Scientist: The target is a bacterial type III pantothenate kinase, an enzyme of coenzyme A biosynthesis. The site spans helices, strands and loops, mixing charged and hydrophobic side chains.

The target sequence is: MSQSNLYIDIGNSAIKWRTSDSKVFLEDIENFSITALNQSSTAWLSAVAHSDIVQDITTHFETINIIKTQKIFGNLTLSYDDPSMLGADRFLAMLGAINHFPNNPLLVIDIGSAITFDVIDKNGLHHGGLIMPGIKALRGSFEKFKTSDLSVSLKGYANNTDDAWKQGTYSMMISAINHQIESFQSNFSDGVVTICGGKVKEIKKELPKSIELFDNLVLDGLESYSHSMG

The starting minibinder, 81 residues long, is: DDDDEDDEDVLEQVLRILRYAKKSPFYSPRYQVERIHAYDFPPAQLKRALEKAKKIDPALFSAELAKRLEALADGDEAALD

Colleague: Every structure and binding outcome here comes from computation, with no experimental measurement behind it. Each trial modifies the incumbent, the best design so far, and is compared with it.

Scientist: What does Tyr20Glu do in the binder's first helix?

Colleague: Predicted affinity is essentially unchanged, so the starting design stays. Tyrosine rests against target Phe101, whereas glutamate finds no lasting partner. That aromatic contact appears dispensable.

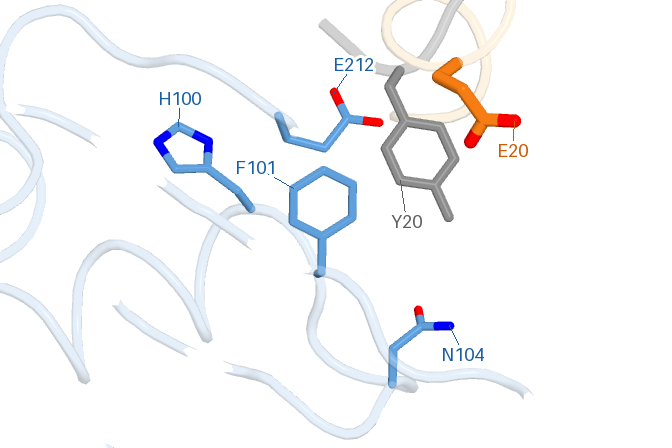
Tyr20Glu, with the old side chain in gray, the new one in orange, and target residues including Phe101 and Glu212 in blue. These views use one predicted model apiece and draw its polar contacts as dashes; some don't hold up in repeat predictions, and the text doesn't count them.

Scientist: And Arg16Glu, in the same helix?

Colleague: Predicted affinity decreases sharply, and arginine stays. It forms a salt bridge with target Glu212; with glutamate, the binder cannot be placed reliably. Turning attraction into repulsion is a plausible cause.

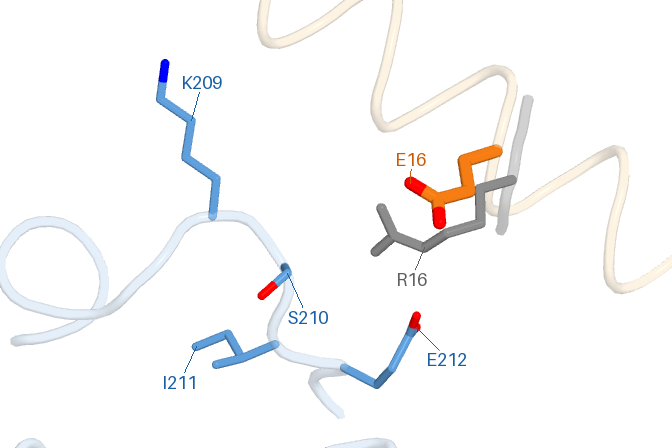
Arg16Glu with target Lys209, Ser210, Ile211 and Glu212.

Scientist: How does Tyr20Ser fare?

Colleague: Predicted affinity is higher, making this the incumbent. Serine only grazes target Phe101 and Glu212, so added contact hardly explains the gain. Since glutamate brings no benefit here, a small, uncharged residue may simply fit better.

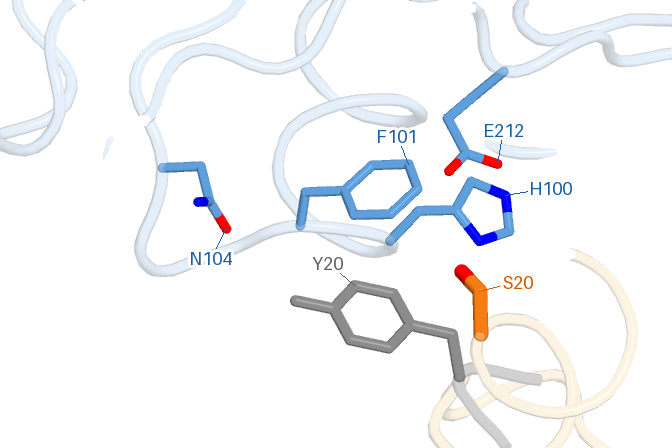
Tyr20Ser with target His100, Phe101 and Glu212.

Scientist: What about Tyr31Asn/Ala38Leu, both in the second helix?

Colleague: The pair increases predicted affinity, and both carry forward. Binder position 31 trades a hydrogen bond and packing with target His100 for a hydrogen bond to the target's Ser20 backbone. Where Ala38 touches only target Leu213, leucine also reaches Lys201 and Phe214. Meanwhile, binder Arg30 loses its bonds to the backbone of target Ser20 and Asp21. Broader hydrophobic coverage may help, but this trial cannot separate the substitutions.

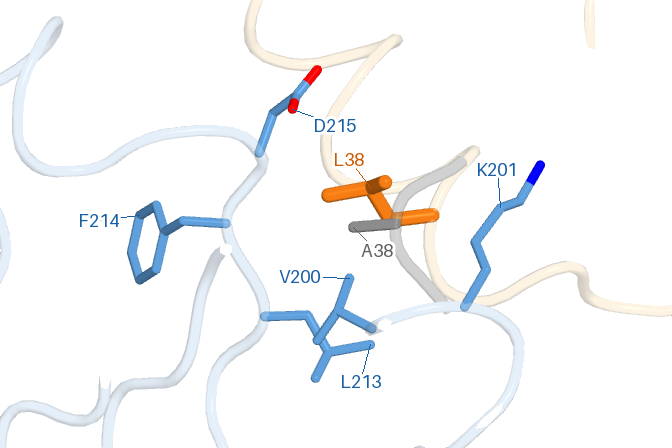
Ala38Leu with target Lys201, Leu213 and Phe214.

Scientist: Ser24His/Leu38Asn alters a binder loop and the second helix. What happens?

Colleague: Predicted affinity holds about level, and neither is kept. Ser24 brushes target Asn99 and His100, while histidine packs against and hydrogen-bonds to both. Asn38, however, retains only a faint version of leucine's contact with target Lys201, Leu213 and Phe214. A gain and a loss may be cancelling.

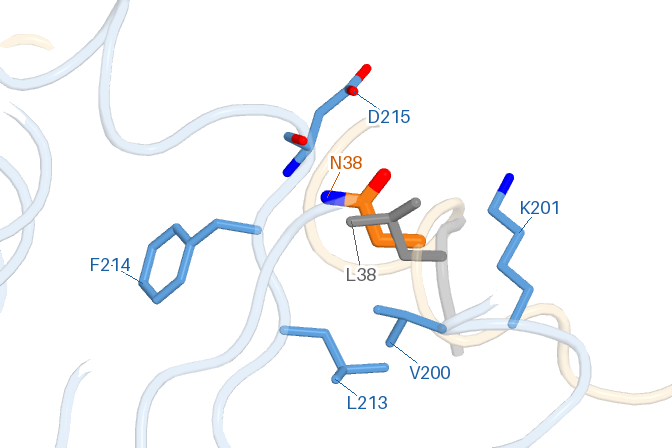
Leu38Asn with target Lys201, Leu213, Phe214 and Asp215.

Scientist: What comes of Asn31His in the second helix?

Colleague: Predicted affinity increases, and His31 joins the incumbent. The hydrogen bond to the target's Ser20 backbone gives way to glancing contact with target Arg18 and Ser20, while binder His37 settles against target Lys201. These contacts offer no clear explanation.

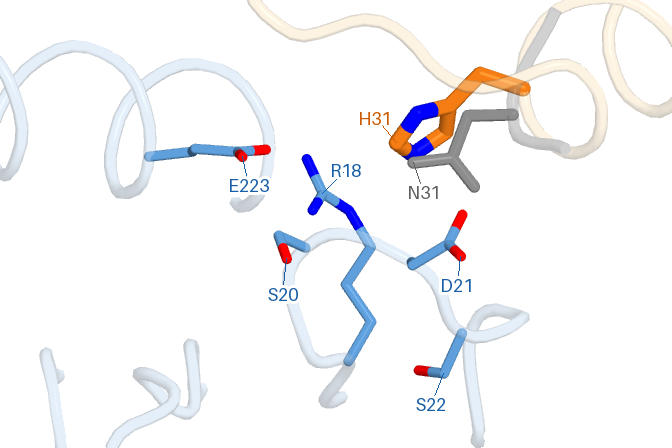
Asn31His with target Arg18, Ser20 and Asp21.

Scientist: And Tyr27Arg/Leu38Ala, in the loop and second helix?

Colleague: Predicted affinity is lower, so both are dropped. Neither residue at binder position 27 engages the target steadily in this comparison. Alanine still meets target Leu213 and Phe214 but no longer reaches Asp215. Among other shifts, binder Arg35 loses its hydrogen bond to the target's Leu213 backbone, and binder His37 switches its bond from target Lys201 to Asp215. The smaller side chain may support this patch less well, though either substitution could be responsible.

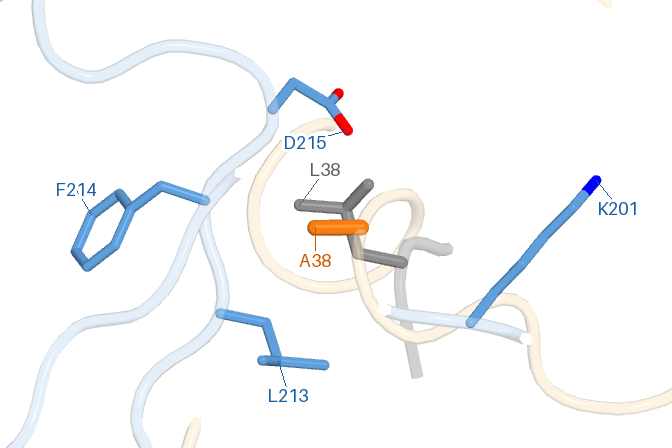
Leu38Ala with target Leu213, Phe214 and Asp215.

Scientist: What does Leu38Met do on its own?

Colleague: It gives higher predicted affinity and becomes the incumbent. Methionine lies against the same target residues as leucine: Leu213, Phe214 and Asp215. Its flexible, unbranched chain may follow that surface more closely.

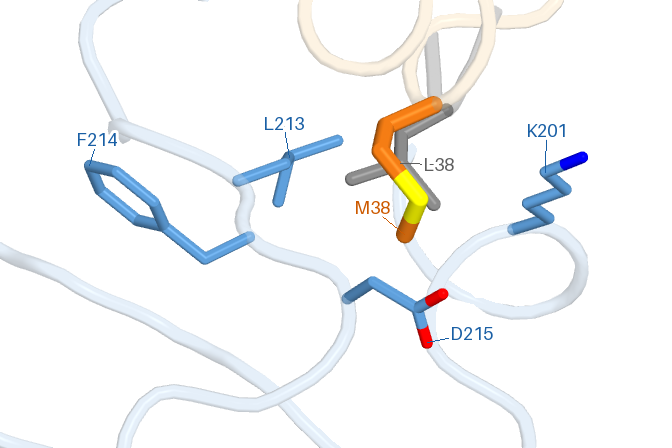
Leu38Met with target Leu213, Phe214 and Asp215.

Scientist: How about Lys54Gln, in the binder's third helix?

Colleague: Predicted affinity is much lower, so lysine remains. Neither side chain has a persistent contact with the target, and the small packing gains elsewhere do not explain the result. An effect on the binder's own fold is possible, but speculative.

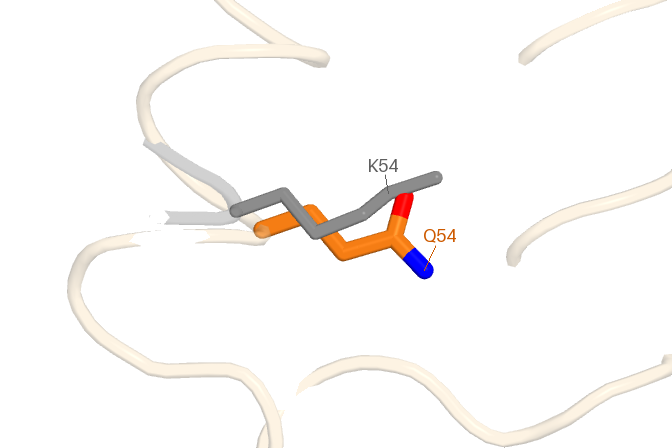
Lys54Gln, with no target residue near enough to be drawn.

Scientist: Back in the second helix, what does His37Arg give?

Colleague: A large decrease in predicted affinity, and histidine stays. Its hydrogen bond to target Lys201 is replaced by two positive charges side by side. Neutral histidine can accept a hydrogen bond from lysine, whereas arginine probably repels it. Binder Ser24 also loses its hold on target His100.

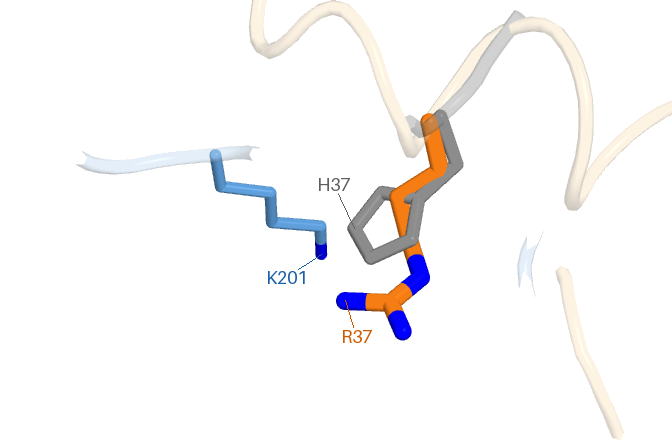
His37Arg with target Lys201.

Scientist: And Arg30Ser, earlier in that helix?

Colleague: Predicted affinity decreases, leaving the incumbent in place. Arginine lies along target Ser22 and Lys23. Serine keeps the Ser22 contact and hydrogen-bonds to the target's Asp21 backbone, but loses Lys23. Binder His31 also gains a bond to target Arg18. The long side chain's reach may matter more than these new hydrogen bonds.

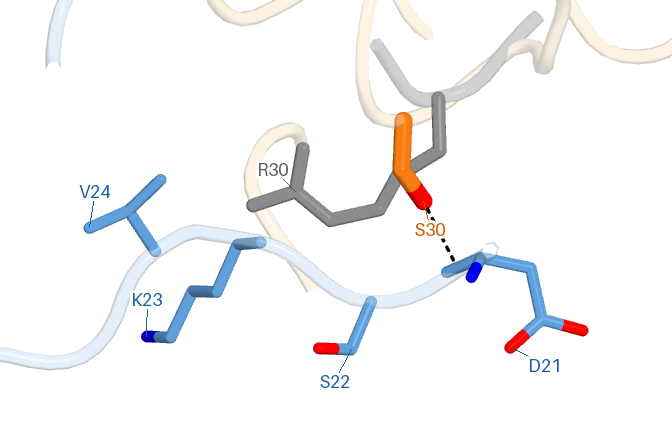
Arg30Ser with target Asp21, Ser22 and Lys23.

Scientist: What is the effect of Met38Asp?

Colleague: Predicted affinity is far lower, and methionine is retained. Aspartate makes a salt bridge with target Lys201 and a hydrogen bond to the Asp215 backbone, but gives up the packing against Leu213 and Phe214. The polar bonds probably cannot repay the lost hydrophobic contact and the cost of stripping water from a carboxylate.

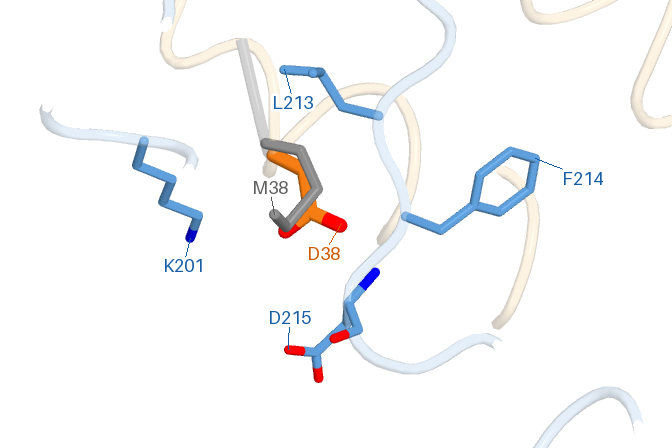
Met38Asp with target Lys201, Leu213, Phe214 and Asp215.

Scientist: How does Arg35Met, also in the second helix, compare?

Colleague: Predicted affinity decreases steeply, so it is rejected. Arginine forms a salt bridge with target Glu212, hydrogen-bonds to the Leu213 backbone and leans on Phe214. Methionine preserves only the Phe214 contact, suggesting that packing alone is insufficient here.

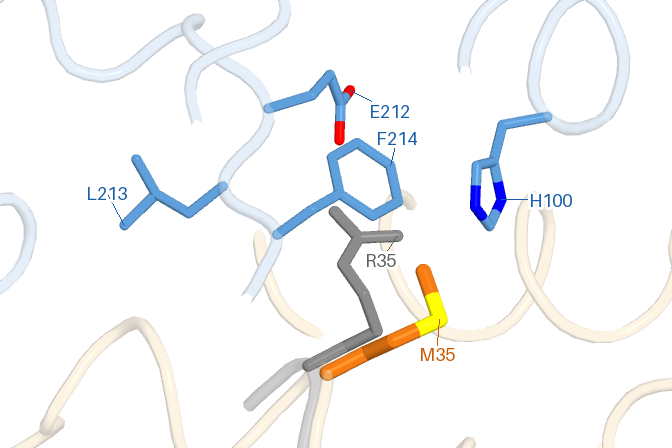
Arg35Met with target Glu212, Leu213 and Phe214.

Scientist: What about Phe26Arg, in the loop before that helix?

Colleague: Predicted affinity is lower, and phenylalanine stays. Its ring sits against target Glu223 and His227. Arginine forms salt bridges with Asp220 and Glu223, but leaves His227 and approaches the target's positive Arg18. Binder Ser24 and Tyr27 also lose packing against target His100, and Tyr27 loses its hydrogen bond to Asp220. Repulsion and a disturbed loop may outweigh the new bridges.

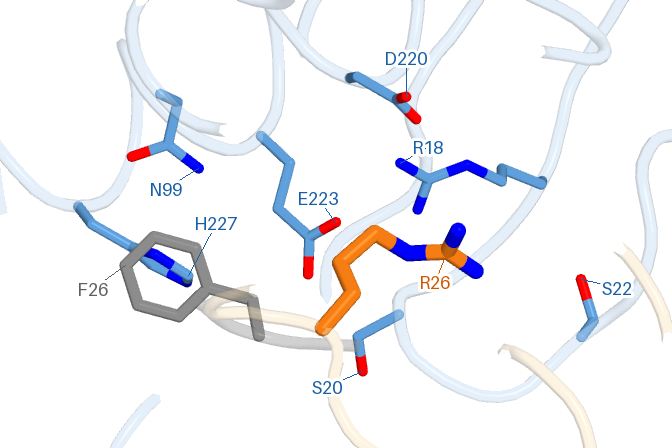
Phe26Arg with target Arg18, Asp220, Glu223 and His227.

Scientist: And Arg35Ala?

Colleague: The result is much lower predicted affinity, so the incumbent stands. Alanine sustains none of arginine's contacts with target Glu212, Leu213 or Phe214. Together with Arg35Met, this points to the importance of arginine's charged, hydrogen-bonding tip.

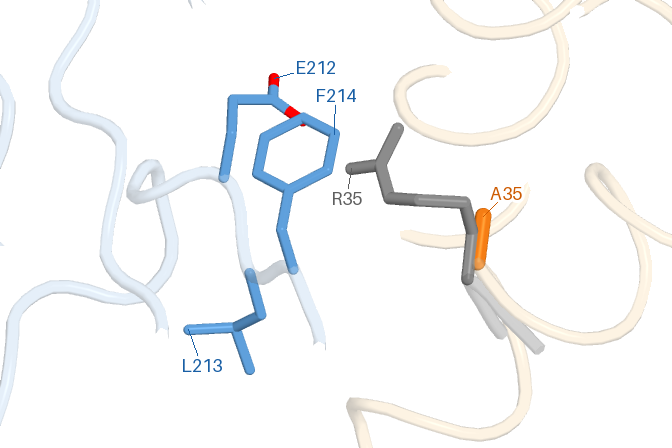
Arg35Ala with target Glu212, Leu213 and Phe214.

Scientist: Which design is best overall?

Colleague: The one carrying Tyr20Ser/Tyr31His/Ala38Met relative to the start. Its predicted affinity is far higher than the starting design's, and its interface is modelled with confidence.

Its sequence is: DDDDEDDEDVLEQVLRILRSAKKSPFYSPRHQVERIHMYDFPPAQLKRALEKAKKIDPALFSAELAKRLEALADGDEAALD

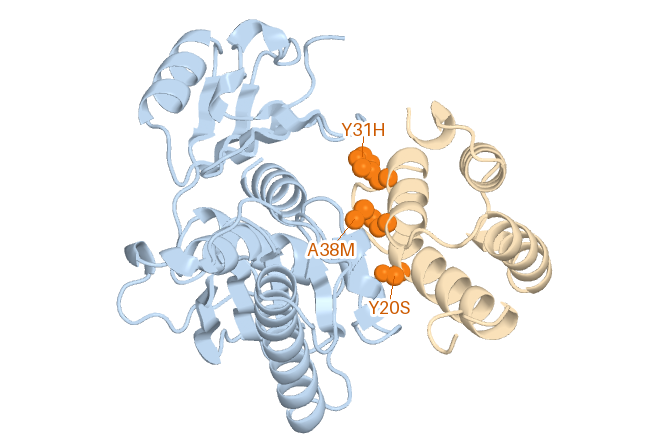
The final complex, with the target in pale blue, the binder in pale orange and the side chains of Tyr20Ser/Tyr31His/Ala38Met as orange spheres.

Scientist: So what does this target want from a binder?

Colleague: The predictions favor an interface centered on the target strand from Glu212 to Phe214. Binder Arg16 and Arg35 both pair with Glu212 and hydrogen-bond to nearby backbone. Binder Tyr39 also bonds to that stretch of backbone, though no trial varies it. Position 38 suits a sizeable hydrophobic side chain, with methionine the best tried, and position 37 suits a hydrogen-bond partner for target Lys201.

Around that center, they favor a small serine at binder position 20, histidine over asparagine at 31, a long arginine at 30, and an aromatic ring at 26 against target Glu223 and His227. They disfavor replacing Arg16 or Arg35, putting arginine at 26 or 37, and exchanging the packing at 38 for a salt bridge. They also favor keeping binder Lys54, even though it makes no steady contact with the target.